Nanobody mutations against a stress-response A/B barrel protein

The target is the stress-response A/B barrel domain-containing protein from Micrococcales.

Target sequence: MSLRHIVLWRLDADDADTRALHAEELRTRLEGLQDVIPEIDSIQVGPNVAFPGANWDVALVSEFADAEALERYIVHPAHQEVVEFVRSVTKDRAAIDVPL

Starting nanobody, numbered sequentially along the chain: EVQLVESGGGLVQPGGSLRLSCAASGRTDLINVYAWYRQAPGKGRELVAGINRDGGTVYADSVKGRFTISRDNAKNTLYLQMNSLRPEDTAVYYCAASLLGGGGNVEGWDWDMHYWGQGTLVTVSS

Backbone model:
Amino acid sequence: MSLRHIVLWRLDADDADTRALHAEELRTRLEGLQDVIPEIDSIQVGPNVAFPGANWDVALVSEFADAEALERYIVHPAHQEVVEFVRSVTKDRAAIDVPL
Amino acid sequence: EVQLVESGGGLVQPGGSLRLSCAASGRTDLINVYAWYRQAPGKGRELVAGINRDGGTVYADSVKGRFTISRDNAKNTLYLQMNSLRPEDTAVYYCAASLLGGGGNVEGWDWDMHYWGQGTLVTVSS
Repeated sequence: MSLRHIVLWRLDADDADTRALHAEELRTRLEGLQDVIPEIDSIQVGPNVAFPGANWDVALVSEFADAEALERYIVHPAHQEVVEFVRSVTKDRAAIDVPL
Repeated sequence: EVQLVESGGGLVQPGGSLRLSCAASGRTDLINVYAWYRQAPGKGRELVAGINRDGGTVYADSVKGRFTISRDNAKNTLYLQMNSLRPEDTAVYYCAASLLGGGGNVEGWDWDMHYWGQGTLVTVSS
């Protein structure tokens, strides 16, 4: 069954320019995985634009053909390298996987 | 799917030692991080120690120098050697595993564990 993988992050930096830079780099690196990980049916990453401080800072919304495809994405070497960057610029994460 | 089963918990006096084991079965080839967590009565669950596929380790400050995480890849078994036990180490200890990796770093892994054991109780009391 197809599923939607949704991840939210809170950015670690305090100043607005650094936060914007890190959010854009998260988008570029994560969306770029679609070029090298065929299991990704769709992936979109973007920053929060409403209720700063109350809302999370960056969201990923992605779709996979099934749970096995999601697992192959998670363990893919290219994804593992991006996760290292993600952890270096974020301080909190939440995730949910829902059926399409 | 991965299953984790802990063993080795029990009652021990302050200053004593225990070794916890966690047998992993199933698709263990997908696991990037193994960890031990603990939960004391009335407290939240906290990371005790973690080990990634490359052998990098992390420890909670409260256990550094006293606890050692290790694994035997041939047996798919994770260990926690606990020395110099204190009453505040009393908790249910959980084995956990994650599909997410971070290269050689295990910092901040307490949010992303995909698989959990049922826990084993450690009581440190005179």

All structures, and the effect of every mutation, are computed predictions rather than measurements.

The first mutant makes L100I in the binder's CDR3 loop. Leu100 has no assignable partners, since the starting design has no reliable placement on the target. The mutation is expected to hurt and is dropped. The placement remains uncertain, so contacts cannot explain why.

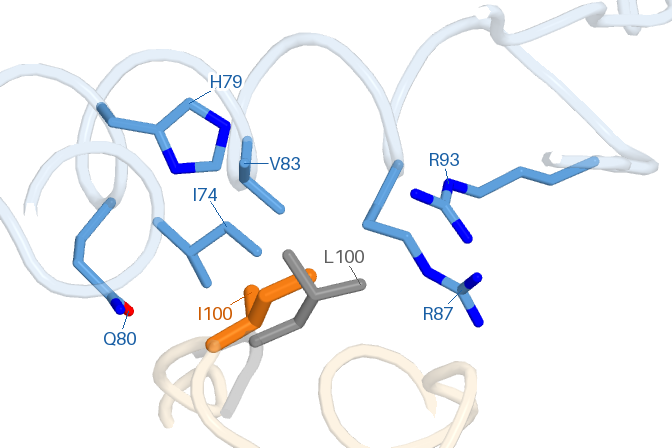
L100I, with the old side chain gray, the new one orange, and target residues including Ile74 and Val83 blue. Here and below, any dashes link polar atoms that lie close in one sampled model; the text counts only contacts that most of the models share.

D112E lengthens an acidic CDR3 side chain, also without defined partners. Predicted stability is about the same, and the starting design stays. Glu112 forms a salt bridge with target Arg87, apparently too little to matter alone.

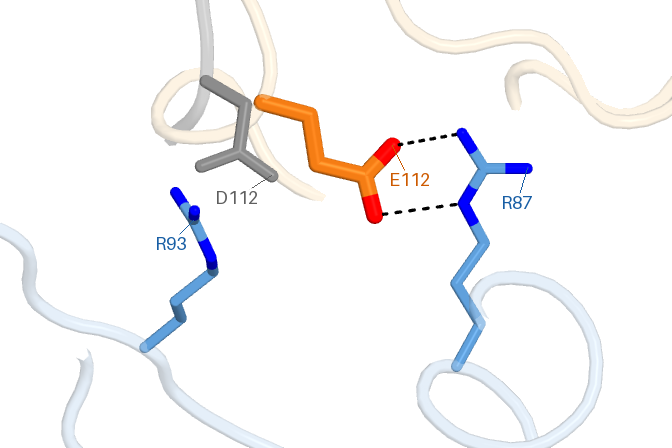
D112E beside target Arg87 and Arg93.

The next mutant pairs D112E with L30F in CDR1, where Leu30 likewise has no known contacts. Together they are predicted to destabilize the complex. No dependable binding mode emerges, but since D112E alone is neutral, suspicion falls on the bulkier Phe30.

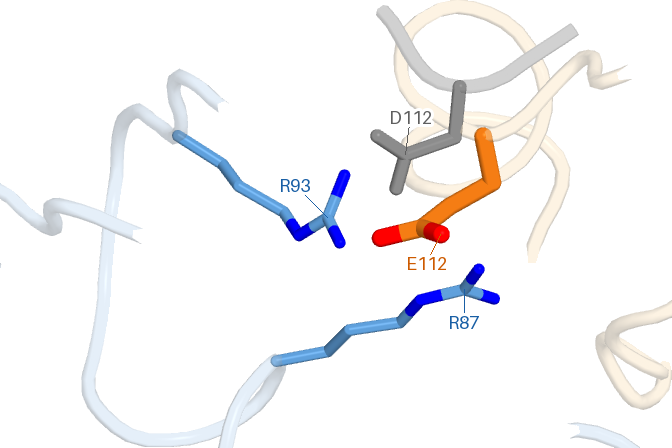
D112E with target Arg87 and Arg93.

T28I swaps a polar CDR1 threonine, with no established partner, for a hydrophobic residue. It is expected to make little difference and is not kept. Ile28 finds no consistent contact, probably lying outside the interface.

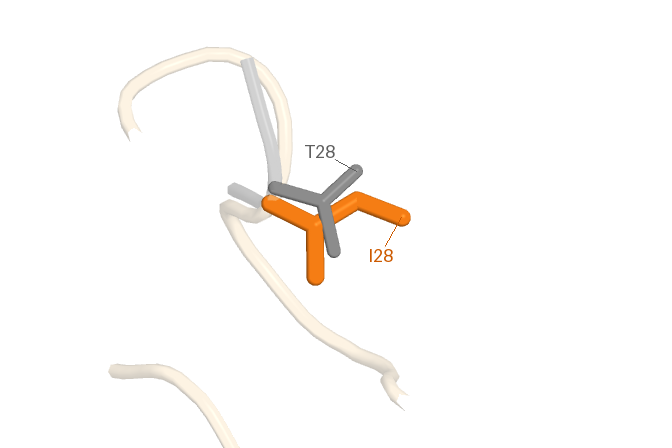
T28I, with no target residue near enough to draw.

G101R and G108K give long, positive side chains to two CDR3 glycines without defined contacts. The pair is predicted to stabilize the complex greatly and becomes the best design so far. Arg101 rests against Gln80 on a target helix and makes backbone hydrogen bonds to Gln80 and Arg87. Lys108 lies along target Arg87 and hydrogen-bonds to the backbone of Arg87 and Thr90. These contacts and a less floppy loop may both contribute, though neither mutation can be credited alone.

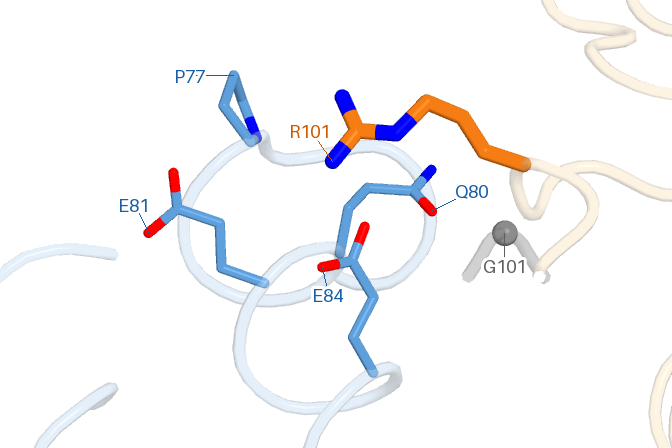
G101R near target Gln80, Glu81 and Glu84.

On this new background, R101P replaces the arginine that engages target Gln80 and Arg87. The change is expected to hurt. Pro101 still touches Gln80, but its backbone hydrogen bonds are gone, as is the one from binder Leu99 to Gln80. Proline lacks an amide hydrogen and restricts the backbone, which probably disturbs this stretch.

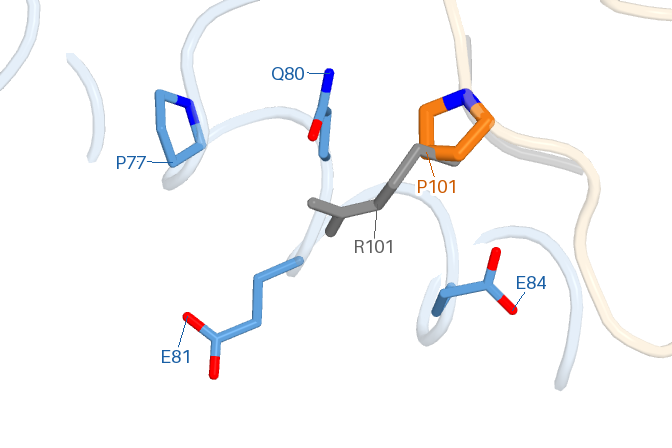
R101P near target Pro77 and Gln80.

R101P is next combined with K108H, replacing the lysine that holds target Arg87 and Thr90. A large destabilization is predicted. Pro101 keeps Gln80 packing and a backbone bond to Arg87, but His108 has no lasting contact. Binder Leu99 again loses its Gln80 bond, while binder His114 gains packing against target Ile74. Histidine may lack lysine's reach, compounding the cost of proline.

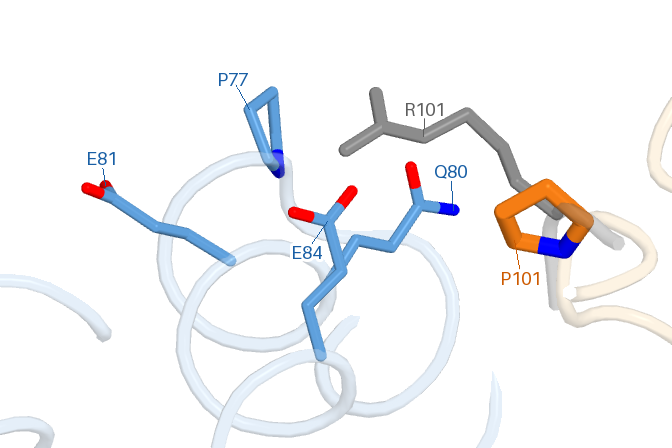
R101P with target Gln80, Glu81 and Glu84.

R101Y puts an aromatic ring in place of the arginine lying against target Gln80. This is predicted to destabilize the complex. Tyr101 preserves the backbone bonds to Gln80 and Arg87 but loses the packing, suggesting that the side chain matters too.

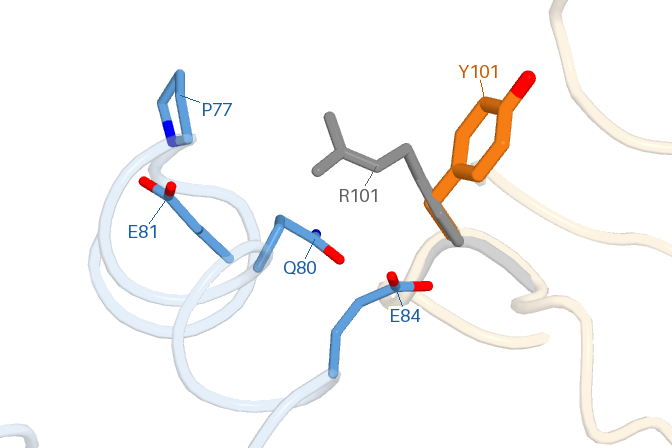
R101Y beside target Gln80, Glu81 and Glu84.

R101L tries a branched hydrophobic residue at the same Gln80 contact. It is expected to hurt, so Arg101 stays. Again the backbone bonds survive and the packing does not. Arginine's long, flexible chain may fit better, and its charge may suit nearby target Glu81 and Glu84, although no salt bridge appears.

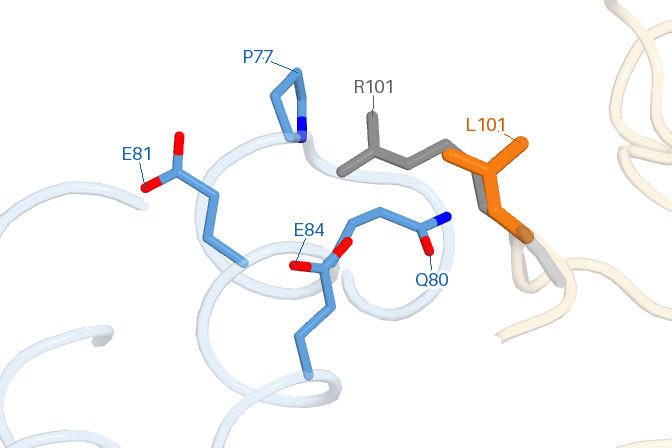
R101L beside target Gln80, Glu81 and Glu84.

W111T shrinks a CDR3 tryptophan that covers target strand residues Lys91, Asp92 and Arg93 and makes a backbone bond to Arg93. Predicted stability hardly moves, and Trp111 is retained. Thr111 keeps only the backbone bond. Elsewhere, binder Lys108 gains contact with target Lys91, and binder Leu100 loses target Val83. The large ring appears dispensable on this charged surface.

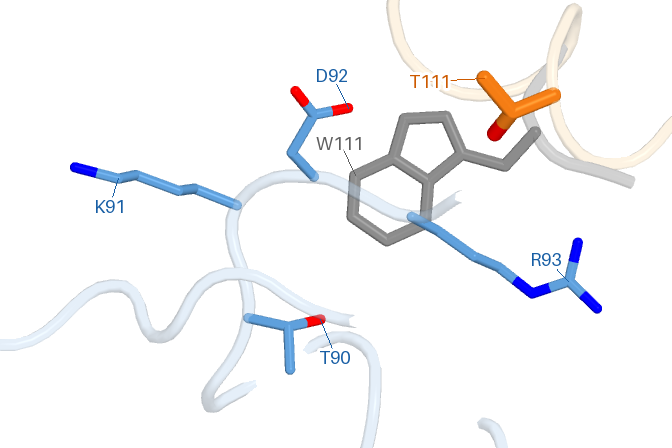
W111T beside target Lys91, Asp92 and Arg93.

K108S shortens the residue that lies along target Arg87 and bonds to the backbone there and at Thr90. The prediction is a less stable complex. Ser108 only grazes Arg87, and binder Trp111 loses its packing against target Lys91 and Asp92. Serine is probably too short to span the gap.

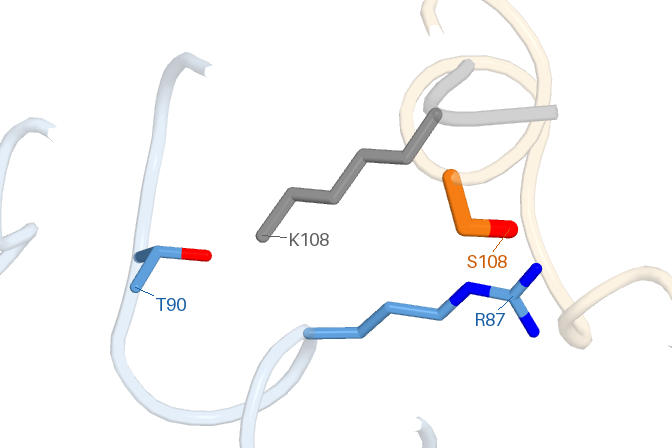
K108S with target Arg87 and Thr90.

L100I returns, now that Leu100 sits against the target's helical residues Ile74 and Val83. Here it is expected to help, and it joins the best design so far. Ile100 keeps both partners, while binder Asn105 gains contact with target Arg87 and binder Leu99 loses target Glu71. Branching closer to the backbone may seat the loop better on this hydrophobic patch. The same mutation was unfavorable at the start, so its value seems to depend on an already positioned loop.

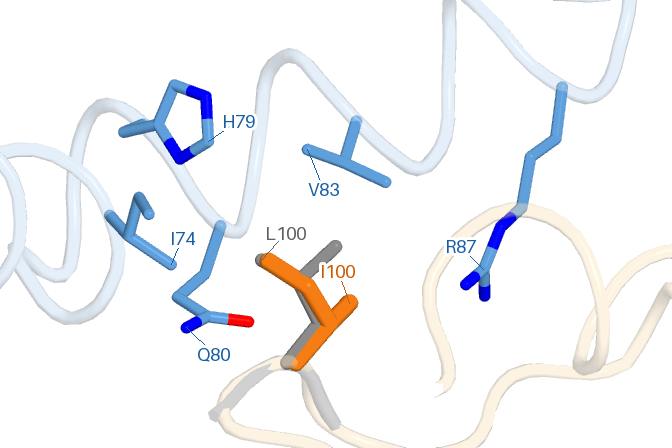
L100I among target Ile74, Val83 and Arg87.

With Ile100 in place, R101P again replaces an arginine that touches target Gln80 and bonds to it through the backbone. It is predicted to destabilize the complex severely. Pro101 retains the packing without the hydrogen bond, again pointing to a need for an ordinary backbone here.

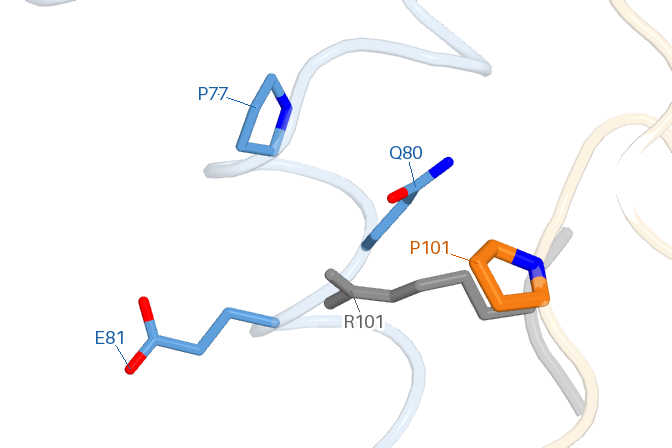
R101P near target Pro77, Gln80 and Glu81.

R27H and W109Q alter a CDR1 arginine salt-bridged to target Glu71 and a CDR3 tryptophan that just brushes target Arg87. The pair is expected to hurt badly. His27 has no persistent contact, while Gln109 still brushes Arg87. Losing the salt bridge to a shorter, mostly neutral histidine is a plausible cause, but the two mutations are not tested separately.

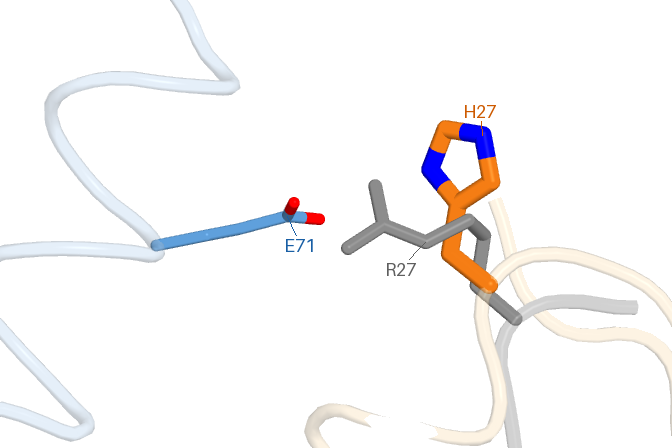
R27H with target Glu71.

K108Y places a ring where lysine meets target Arg87 and Thr90. Strong destabilization is predicted. Tyr108 makes the same kinds of contact, so these do not explain the result. Elsewhere, binder Arg27 and Asp112 lose their respective salt bridges to target Glu71 and Arg93, and binder Asn105 leaves Arg87. Accommodating a rigid, uncharged ring may shift the wider interface.

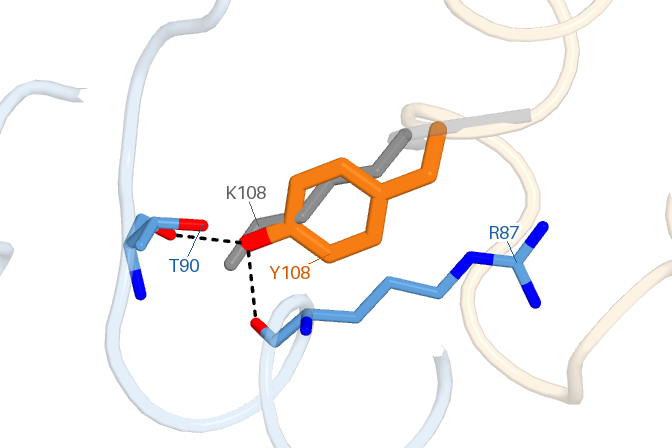
K108Y with target Arg87 and Thr90.

W111K replaces the tryptophan, now spread over target Arg87 and Thr90 through Arg93. The mutation is predicted to stabilize the complex and is carried forward. Lys111 keeps the backbone bond to Arg93 and lies against target Asp92, forming a salt bridge. Binder Lys108 gains a salt bridge to target Asp12, and binder Gly104 a backbone bond to target Glu84, while binder Asp112 trades its Arg93 salt bridge for packing. Since threonine was neutral earlier, matching charge is a likelier reason than simply removing bulk.

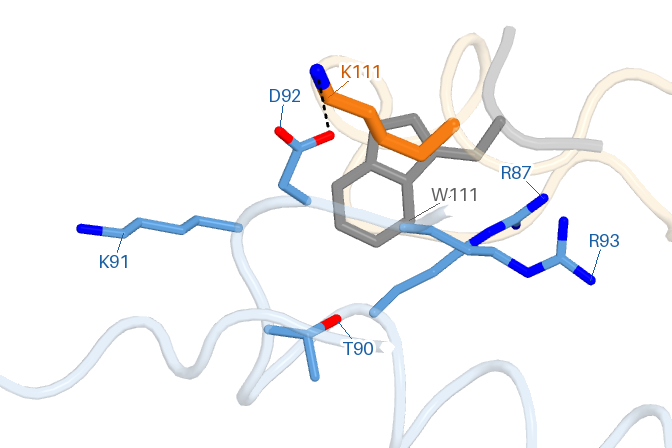
W111K beside target Lys91, Asp92 and Arg93.

L30H and L99Y change two leucines. Leu30 in CDR1 lightly touches target Glu71 and Val75, and Leu99 in CDR3 rests on target Ile74 with a backbone bond to Gln80. The mutant is expected to hurt. His30 only skims Val75, while Tyr99 keeps the old contacts and adds Glu71 and Val75. The broader contact does not explain the loss, and neither mutation can be singled out.

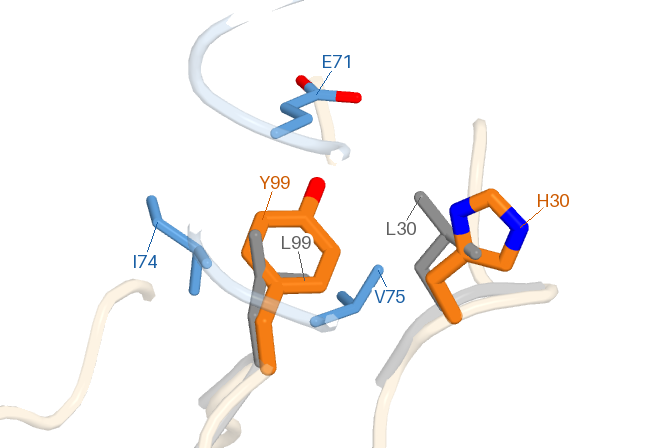
L99Y and L30H near target Glu71, Ile74 and Val75.

D112A removes the carboxylate from a residue that now forms a salt bridge with target Arg87 and leans on Arg93. This is predicted to destabilize the complex greatly. The binder can no longer be placed reliably, suggesting that a negative charge beside these arginines anchors the loop.

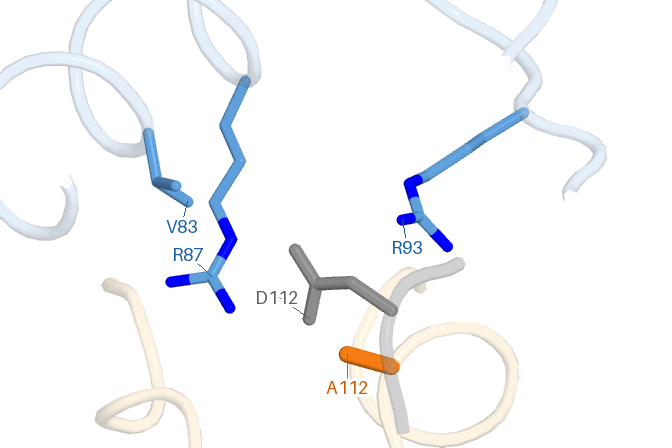
D112A with target Val83, Arg87 and Arg93.

The best design overall carries L100I, G101R, G108K and W111K. Its interface is confidently modelled, and its complex is predicted to be far more stable than the starting one.

Final sequence: EVQLVESGGGLVQPGGSLRLSCAASGRTDLINVYAWYRQAPGKGRELVAGINRDGGTVYADSVKGRFTISRDNAKNTLYLQMNSLRPEDTAVYYCAASLIRGGGNVEKWDKDMHYWGQGTLVTVSS

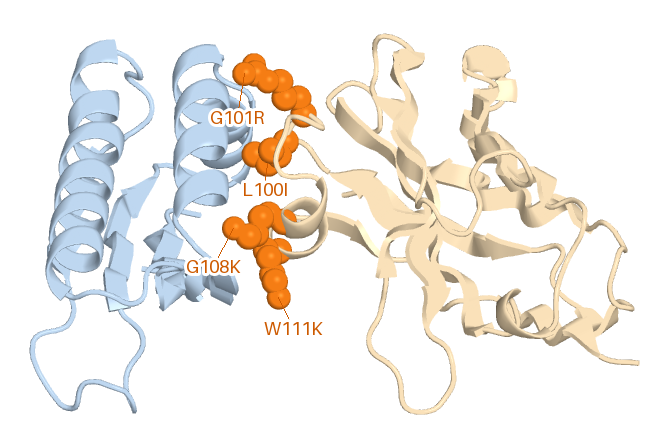
The final complex, with the target pale blue, the binder pale orange and the mutated side chains as orange spheres.

The predictions favor a CDR3 that spans the target's helices and adjoining strand. Binder Leu99 and Ile100 supply aliphatic side chains for the patch at target Ile74 and Val83, and Arg101 provides both packing and backbone bonding at target Gln80. Long, positive side chains suit binder positions 108 and 111, where lysines reach target Asp12 and Asp92, and Lys108 also holds the backbone of Arg87 and Thr90. An acid at binder position 112 is favored opposite target Arg87, and binder Arg27 is probably worth keeping opposite target Glu71. The predictions disfavor proline, tyrosine or leucine at 101, short or aromatic residues at 108, and alanine at 112. At the positions tried, matched charges and intact backbone hydrogen bonds fare better than added aromatic bulk.